# Fitting a Minibinder to a DinB-like Domain

A tyrosine stands on one helix of our target, a DinB-like domain-containing protein from Chloroflexota, and a 65-residue minibinder rests against it. All structures and outcomes here are computed, with changes in binding predicted from modelled interfaces rather than measured.

Target sequence: MDFREILKLQLNEYKKEVERHLDGLTEQERRFMPSESSHHIDFALWHSIRAEDILLNYGSREEEQLWIRGGWSEKFGIPASDIGVGYTSEQVSNMPSTPIENLMAYYQAVRDETFEYINKVVSQKNWIKDARLMRYTINCRMSARAEFWHI

Starting binder: MKTAEEVAAEAEAKIRAAGSERERTNVVADTYLYMVERRLDDPSSYSEDDISSVIKRVTELANEQ

Backbone model:
């Protein structure tokens, strides 16, 4: 199994795990903050998707973020500049409510471009840098996952 | 290599000079990428707290414009 297939497998397994955790949850449950210093599920999802979008599109592809060119910032009602990095618990709590279908549509849209990029550009000169950036995104999600999913 | 304060100051200057929300959004994303790439190359370059503090500052400024 080559490096591209391993990376796609890891990304796919993470998304499947997200889907399993979401199954049967209400909006109220997704927005629950176990403590004042916690993040809720909708924030963790949005933040992780935003990071993948930036690292892939702005970083690796040198293209405008899907967040902007796909109109997602406007659909979510979240400022275009916001990534979620450095958010306080108050900012997390105040994240605009959105149907889970919108979060998952944005997630799928970003992931489709990630797989297209991996399939087409892994042989390019800078593939080591691109792989490291994508692994950084996975590592950040794993840390947030452990803290947030209560695993 | 730039200090976290130099990174923030340069990004803030670019945000103040920007002519559109799109340009300010791109400055924030570019600042985030710059710090993340340095941390991947050299973990002692910027801490996670450095990145969080800088991005919080520059995002707030971008939104005030």
């Amino acid at each position: 199994m080559d490096f591209r297939e391993i990376l796609k497998l890891q990304l796919n397994e993470y998304k499947k795990e997200v889907e399993r955790h979401l199954d049967g949850l209400t909006e109220q449950e997704r927005r629950f903050m176990p403590s004042e210093s916690s993040h809720h599920i909708d924030f963790a999802l949005w933040h992780s998707i935003r990071a993948e979008d930036i690292l892939l599109n702005y970083g690796s592809r040198e293209e405008e973020q899907l967040w902007i060119r796909g109109g997602w910032s406007e659909k979510f009602g979240i400022p275009a500049s916001d990534i979620g990095v450095g958010y306080t618990s108050e900012q997390v709590s105040n994240m605009p409510s959105t149907p889970i279908e919108n979060l998952m549509a944005y997630y799928q849209a970003v992931r489709d471009e990630t797989f297209e990029y991996i399939n087409k550009v892994v042989s390019q000169k800078n593939w080591i840098k691109d792989a490291r950036l994508m692994r950084y995104t996975i590592n950040c999600r794993m840390s947030a996952r452990a803290e947030f999913w209560h695993i | 290599m730039k200090t976290a304060e130099e990174v923030a100051a340069e990004a803030e200057a670019k945000i103040r000079a920007a002519g559109s929300e799109r340009e300010r959004t791109n400055v924030v994303a570019d600042t985030y990428l710059y710090m993340v790439e340095r941390r991947l190359d050299d973990p002692s370059s910027y801490s996670e707290d450095d990145i969080s503090s800088v991005i919080k500052r520059v995002t707030e400024l971008a939104n005030e414009q």

That tyrosine is the target's Tyr58. The binder's second helix lies across it, while the third follows the target loop from Pro79 to Val85. Substitutions are always in the binder, and each mutant is compared with the parent sequence, meaning the best design so far.

## 1. Position 25

Q: What happens if we change Thr25 to Lys?

A: Predicted binding is far weaker. This helix 2 threonine sits against target Ile68 and Ala80 and hydrogen-bonds to target Ser81. With lysine, no reliable binding arrangement emerges, perhaps because a long, charged side chain cannot fit so close a space.

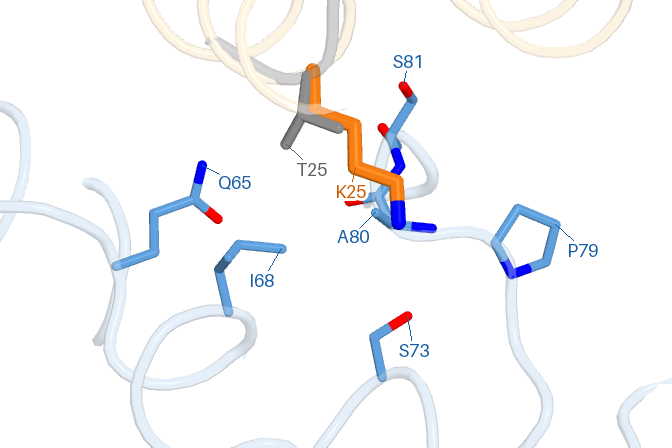
Thr25 to Lys laid onto the earlier pose near target Ile68, Ala80 and Ser81, with the old side chain gray, the new one orange and target residues blue. Here and below, any dashes link polar atoms that lie close in one sampled model; the description keeps to bonds found in a majority of the models.

## 2. Position 64

Q: What about changing the binder's Glu64 to Ser, at the end of helix 3?

A: This is expected to enhance affinity, and the mutant becomes the parent sequence. Neither side chain has a lasting target contact. Elsewhere, binder Ala29 gains target Ile54 and binder Glu21 leaves target Ala80, but the contacts offer no clear explanation.

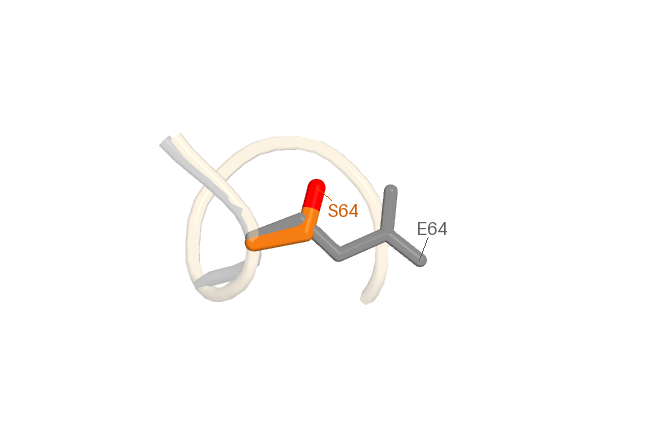
Binder Glu64 to Ser, with no target residue near enough to draw.

## 3. Position 63

Q: How does Asn63 to Glu fare?

A: Expected affinity falls sharply. Asn63, on helix 3, hydrogen-bonds to target Asp82. Glutamate finds no consistent partner, and the binder docks differently. We have probably replaced a hydrogen-bond donor with a charge that repels the aspartate.

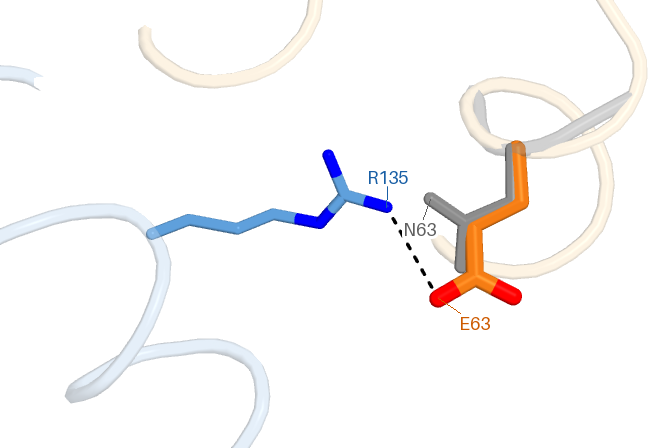
Asn63 to Glu near target Arg135, with the old binder laid onto the new pose.

## 4. Position 25

Q: What follows from Thr25 to Asp?

A: It is expected to reduce affinity greatly. The threonine's contacts with target Ile68, Ala80 and Ser81 give way to a salt bridge with target Arg135, in a different orientation. Both charges have now fared badly here, suggesting that this spot suits a small, neutral residue.

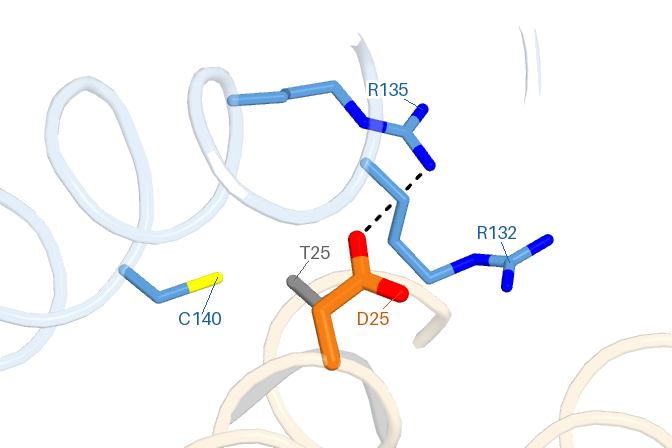
Thr25 to Asp near target Arg132, Arg135 and Cys140, with the old binder laid onto the new pose.

## 5. Positions 33 and 41

Q: Suppose we combine Leu33 to Val with Asp41 to Glu, both on helix 2?

A: Predicted binding is about the same, so the parent stays. Valine keeps leucine's contact with target Gly59 and also meets target Tyr58. The salt bridge from Asp41 to target Arg132 fades to a glancing touch, and binder Ala29 loses target Ile54. These changes may be minor, or may offset each other.

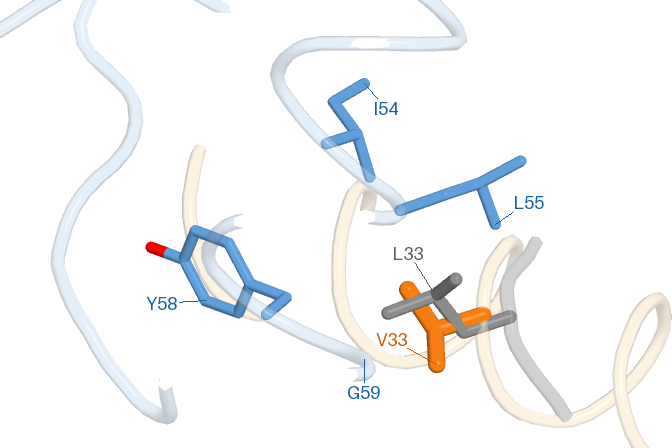
Leu33 to Val beside target Ile54, Leu55, Tyr58 and Gly59.

## 6. Positions 39 and 52

Q: What do Arg39 to His and Ser52 to Val do together?

A: They leave expected affinity essentially unchanged. Position 39, on helix 2, stays clear of the target, and position 52, on helix 3, only grazes target Val85 and Gly86 either way. Binder Lys56 gains a hydrogen bond to that glycine's backbone, while binder Leu40 loses target Leu133.

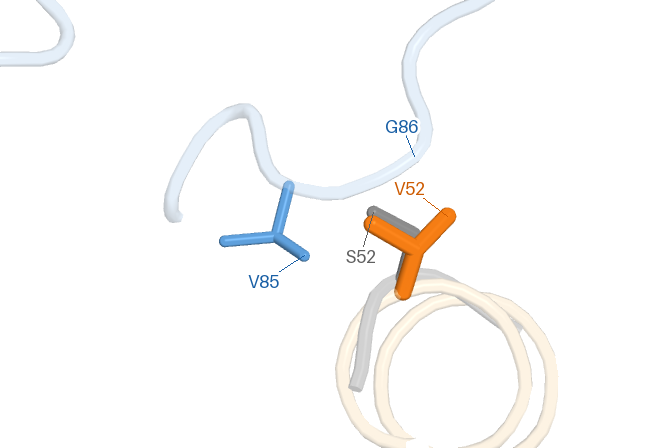
Ser52 to Val beside target Val85 and Gly86.

## 7. Positions 30 and 41

Q: And Asp30 to Gly together with Asp41 to Glu?

A: Predicted binding is stronger, and both substitutions enter the parent sequence. Asp30, on helix 2, lies against target Tyr58, which glycine hardly reaches. Glu41 gives up the aspartate's salt bridge to target Arg132. Removing a charge beside the aromatic ring may help, but neither substitution is tested alone, so neither can take the credit.

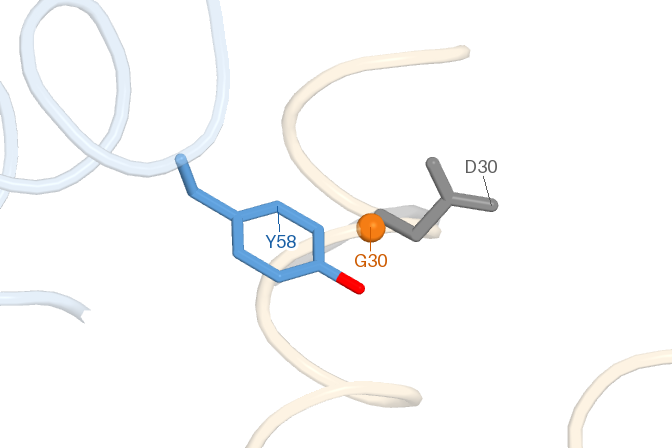
Asp30 to Gly beside target Tyr58.

## 8. Position 48

Q: Does Glu48 to Ser, on helix 3, make a difference?

A: The prediction hardly moves, and we keep the parent. Binder Val28 picks up target Ser81, but neither residue at position 48 engages the target steadily, which probably explains the indifference.

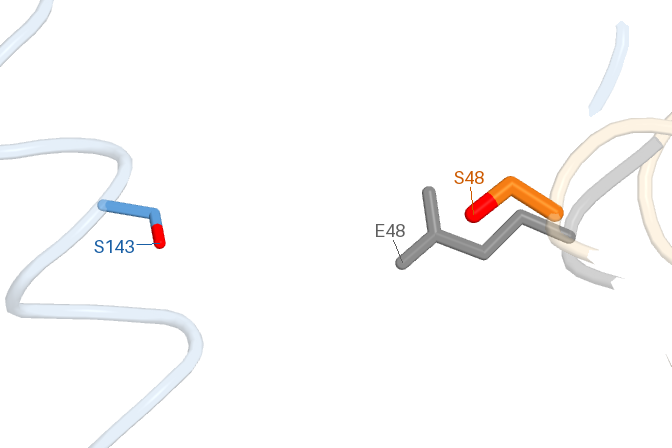
Glu48 to Ser near target Ser143.

## 9. Position 32

Q: What comes of Tyr32 to Thr?

A: This substitution is expected to reduce affinity. From helix 2, the tyrosine spans target Ile54, Ile83 and Val85, whereas threonine reaches only Ile83. Binder Thr25 also loses target Ala80 and its packing on Ser81, and binder Leu40 loses target Tyr136. A broad ring seems better able to cover this hydrophobic patch.

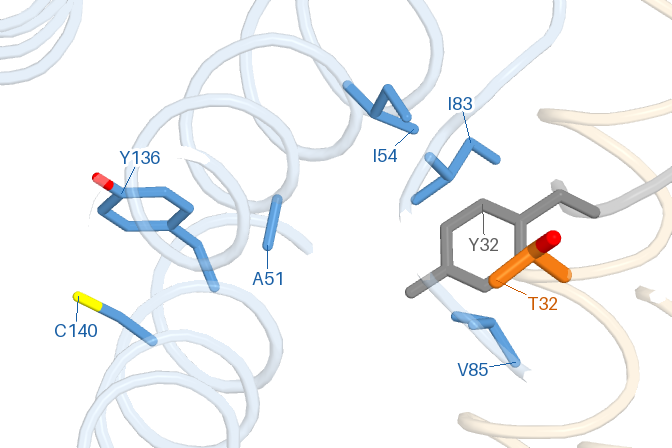
Tyr32 to Thr among target Ala51, Ile54, Ile83, Val85, Tyr136 and Cys140.

## 10. Positions 22 and 32

Q: Where does Arg22 to Tyr plus Tyr32 to Arg take us?

A: To much weaker predicted binding. Position 22, on helix 2, loses its salt bridge to target Glu64 and merely brushes that residue and target Ile68. Arg32 keeps only Ile83 of the target's hydrophobic patch and brings its positive charge near target Arg141. Either change could be costly.

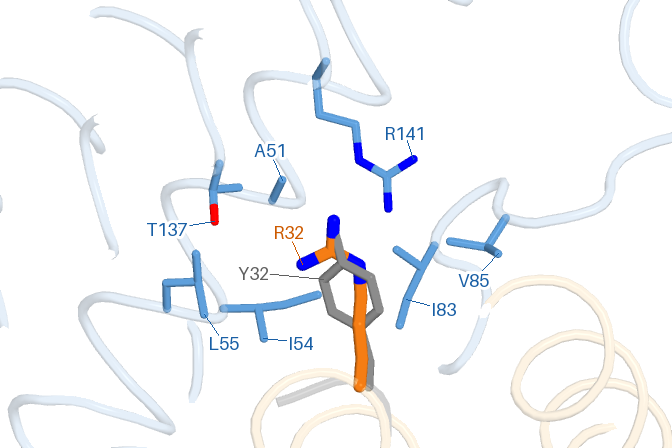
Tyr32 to Arg near target Ile54, Ile83, Val85 and Arg141.

## 11. Position 22

Q: How about Arg22 to Lys?

A: Expected affinity holds level, and the parent remains. Lysine preserves the salt bridge to target Glu64, so a positive charge on a long side chain appears sufficient.

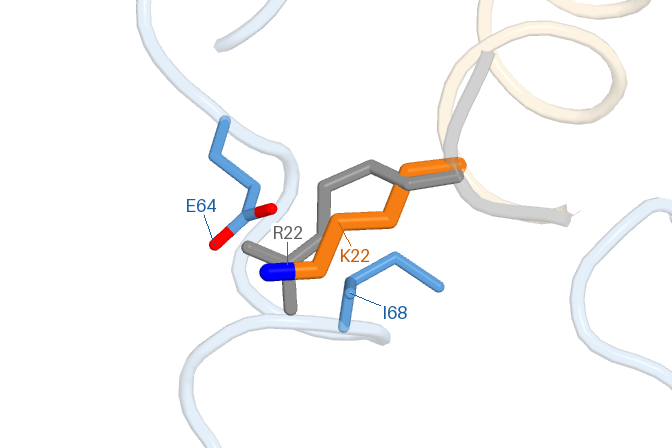
Arg22 to Lys beside target Glu64 and Ile68.

## 12. Position 63

Q: What is the effect of Asn63 to Ser?

A: A large drop in affinity is predicted. Serine hydrogen-bonds to target Ser81 instead of Asp82, and binder Thr25 loses its own bond to Ser81. A new contact between binder Glu21 and target Ala80 does not compensate. Serine may be too short to stand in for asparagine.

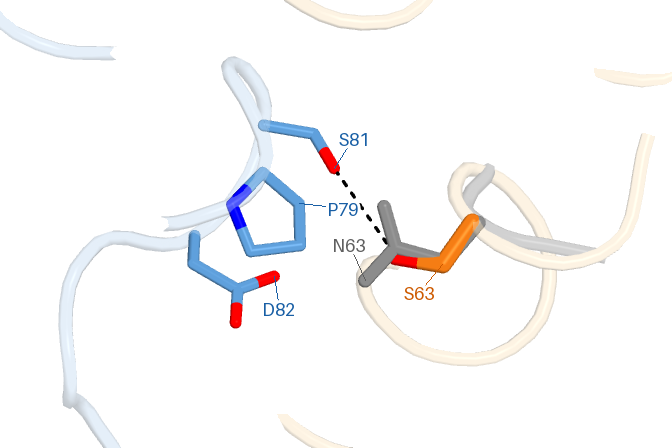
Asn63 to Ser beside target Pro79, Ser81 and Asp82.

## 13. Positions 55 and 63

Q: What if the binder's Ile55 goes to Arg and Asn63 to Gln?

A: The pair is expected to reduce affinity severely. In the parent, these helix 3 residues hold target Val85 and Asp82, respectively, but the mutant has no dependable placement. Arginine puts charge at a nonpolar contact and glutamine lengthens the amide's reach, and we cannot separate their effects.

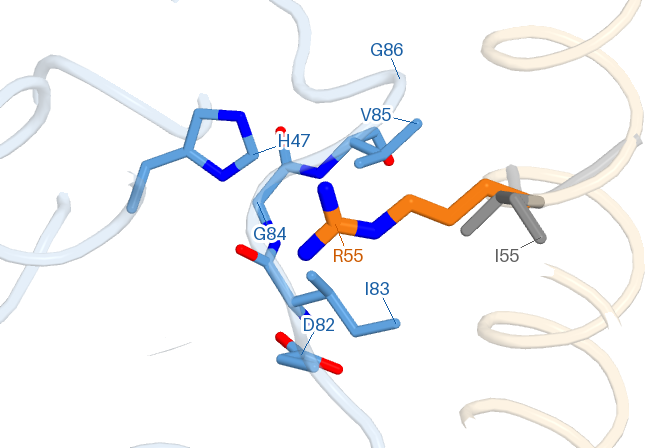
Binder Ile55 to Arg laid onto the earlier pose, near target His47 and the loop from Asp82 to Gly86.

## 14. Position 28

Q: What happens with Val28 to Thr, on helix 2?

A: Predicted binding is far weaker. Valine rests on target Ile83, while threonine keeps no stable contact. The binder shifts, and its Thr25 and Thr59 no longer pack against target Ser81 and Asp82, respectively. The two side chains are similar in shape, so trading a methyl for a hydroxyl at a nonpolar contact is the likely cause.

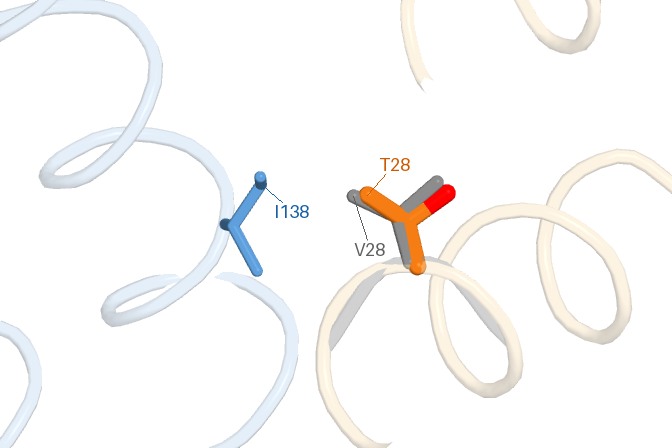
Val28 to Thr near target Ile138, with the old binder laid onto the new pose.

## 15. Position 63

Q: How does Asn63 to His compare?

A: Affinity is expected to fall. Histidine keeps the hydrogen bond to target Asp82 and adds contact with target Pro79. However, binder Thr25 loses its bond to target Ser81, and binder Thr59 slips off target Asp82. Keeping the bond at position 63 may explain why the cost is smaller than with serine or glutamate, while the bulkier ring may disturb its neighbors.

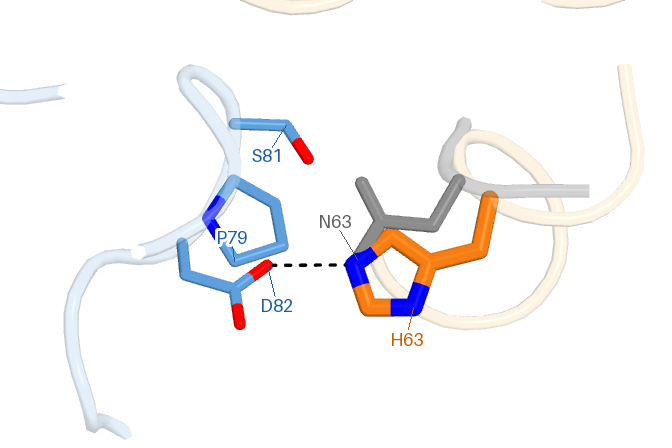
Asn63 to His beside target Pro79, Ser81 and Asp82.

## 16. Positions 52 and 55

Q: What do we get from Ser52 to Glu with the binder's Ile55 to Leu?

A: Much the same predicted binding, so neither is kept. Glu52 settles against target Val85 and Gly86, and leucine maintains isoleucine's nonpolar contact with Val85. Binder Val28 and Tyr32 add target Ser81 and Ala51, respectively. More contacts need not mean higher predicted affinity.

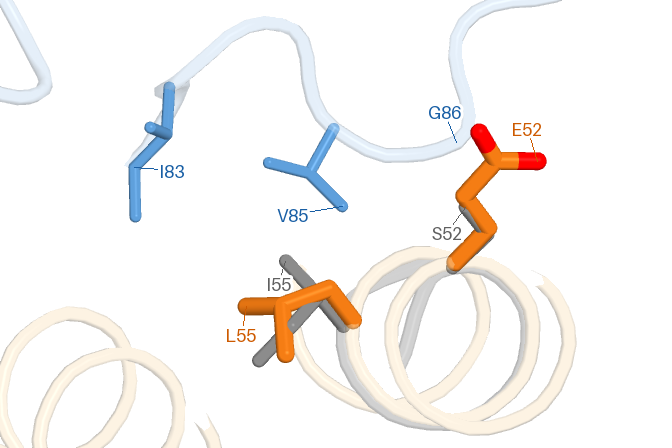
Ser52 to Glu and binder Ile55 to Leu beside target Ile83, Val85 and Gly86.

## 17. Position 33

Q: What results from Leu33 to Ala?

A: No real change in affinity is expected, and the parent stands. Leucine touches target Leu55, Tyr58 and Gly59, and alanine only Tyr58. Meanwhile, binder Asn26 gains hydrogen bonds to target Tyr58 and Glu64, and binder Arg22 meets target Ile68, which may offset the lost packing.

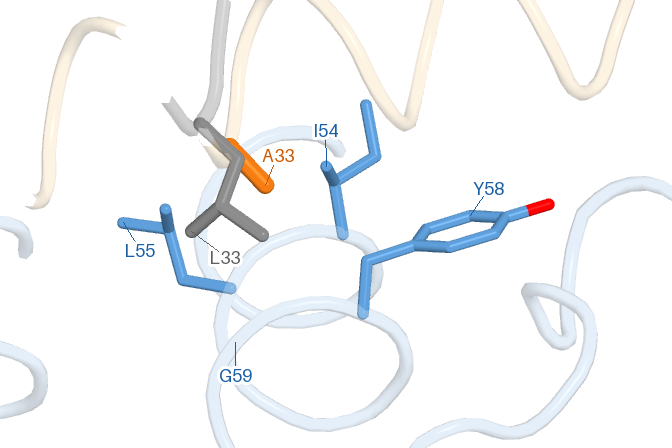
Leu33 to Ala beside target Ile54, Leu55, Tyr58 and Gly59.

## 18. Positions 22 and 33

Q: How do Arg22 to Gln and Leu33 to Ile fare together?

A: Predicted binding is weaker. Glutamine still meets target Glu64, but through a neutral hydrogen bond in place of the salt bridge. Isoleucine keeps target Tyr58 and trades target Leu55 and Gly59 for Ile54. Since position 33 tolerates other changes, the lost charge is a plausible cause, though it is not isolated.

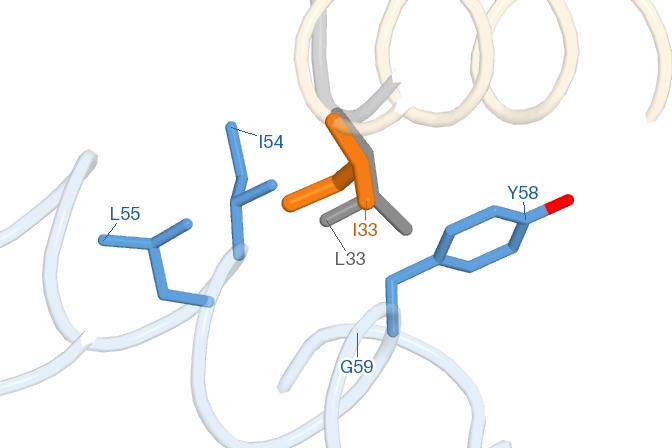
Leu33 to Ile beside target Ile54, Leu55, Tyr58 and Gly59.

## 19. Position 59

Q: What does Thr59 to Tyr do?

A: It is expected to reduce affinity greatly. This helix 3 threonine nestles against target Ser81 and Asp82. With tyrosine, the binder sits differently and the ring finds no regular partner, which suggests too little room beside the loop.

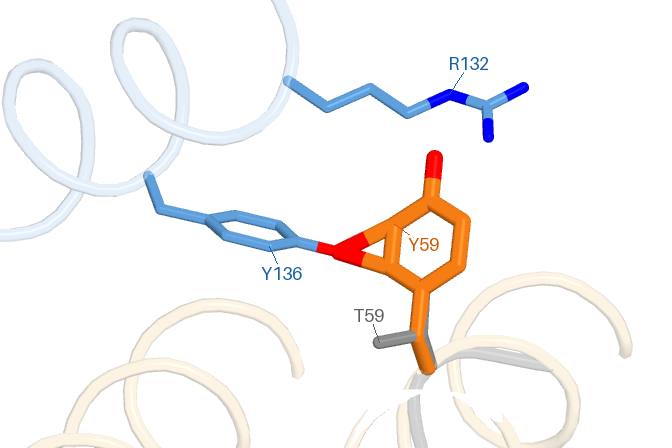
Thr59 to Tyr near target Arg132 and Tyr136, with the old binder laid onto the new pose.

## What the target wants

The best design is mutant 7, carrying the binder substitutions Asp30 to Gly, Asp41 to Glu and Glu64 to Ser. Its predicted binding is far stronger than the starting binder's, and its interface is modelled with confidence.

Final binder: MKTAEEVAAEAEAKIRAAGSERERTNVVAGTYLYMVERRLEDPSSYSEDDISSVIKRVTELANSQ

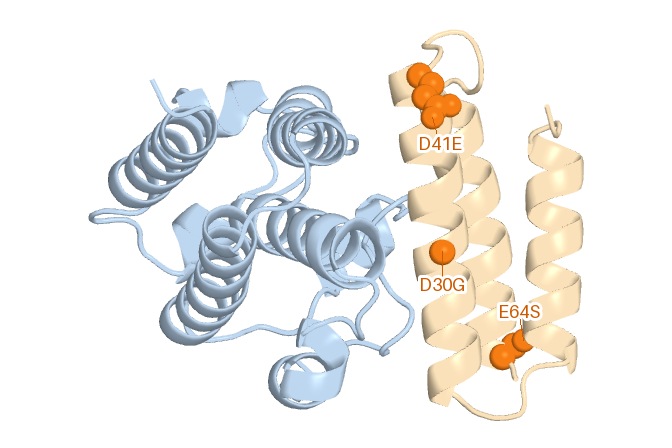
The final complex, with the target pale blue, the binder pale orange and side chains that differ from the start as orange spheres.

The predictions favor a close fit along the target loop: compact, neutral threonines at binder positions 25 and 59 beside target Ser81, and asparagine at binder position 63 bonding to target Asp82. Nonpolar cover matters too, with binder Val28 on target Ile83, binder Tyr32 across target Ile54, Ile83 and Val85, and isoleucine or leucine at binder position 55. Opposite target Glu64, they favor arginine or lysine at binder position 22.

Around target Tyr58, binder position 33 accepts smaller nonpolar residues, and the salt bridge to target Arg132 appears dispensable. Binder Asn26 and Ala29 on that tyrosine, and binder Val36 and Leu40 on target Tyr136, complete the interface but remain untested. In the binder, the predictions argue against charge at position 25, a hydroxyl at 28, a small side chain at 32, a bulky ring at 59 and every replacement tried for Asn63.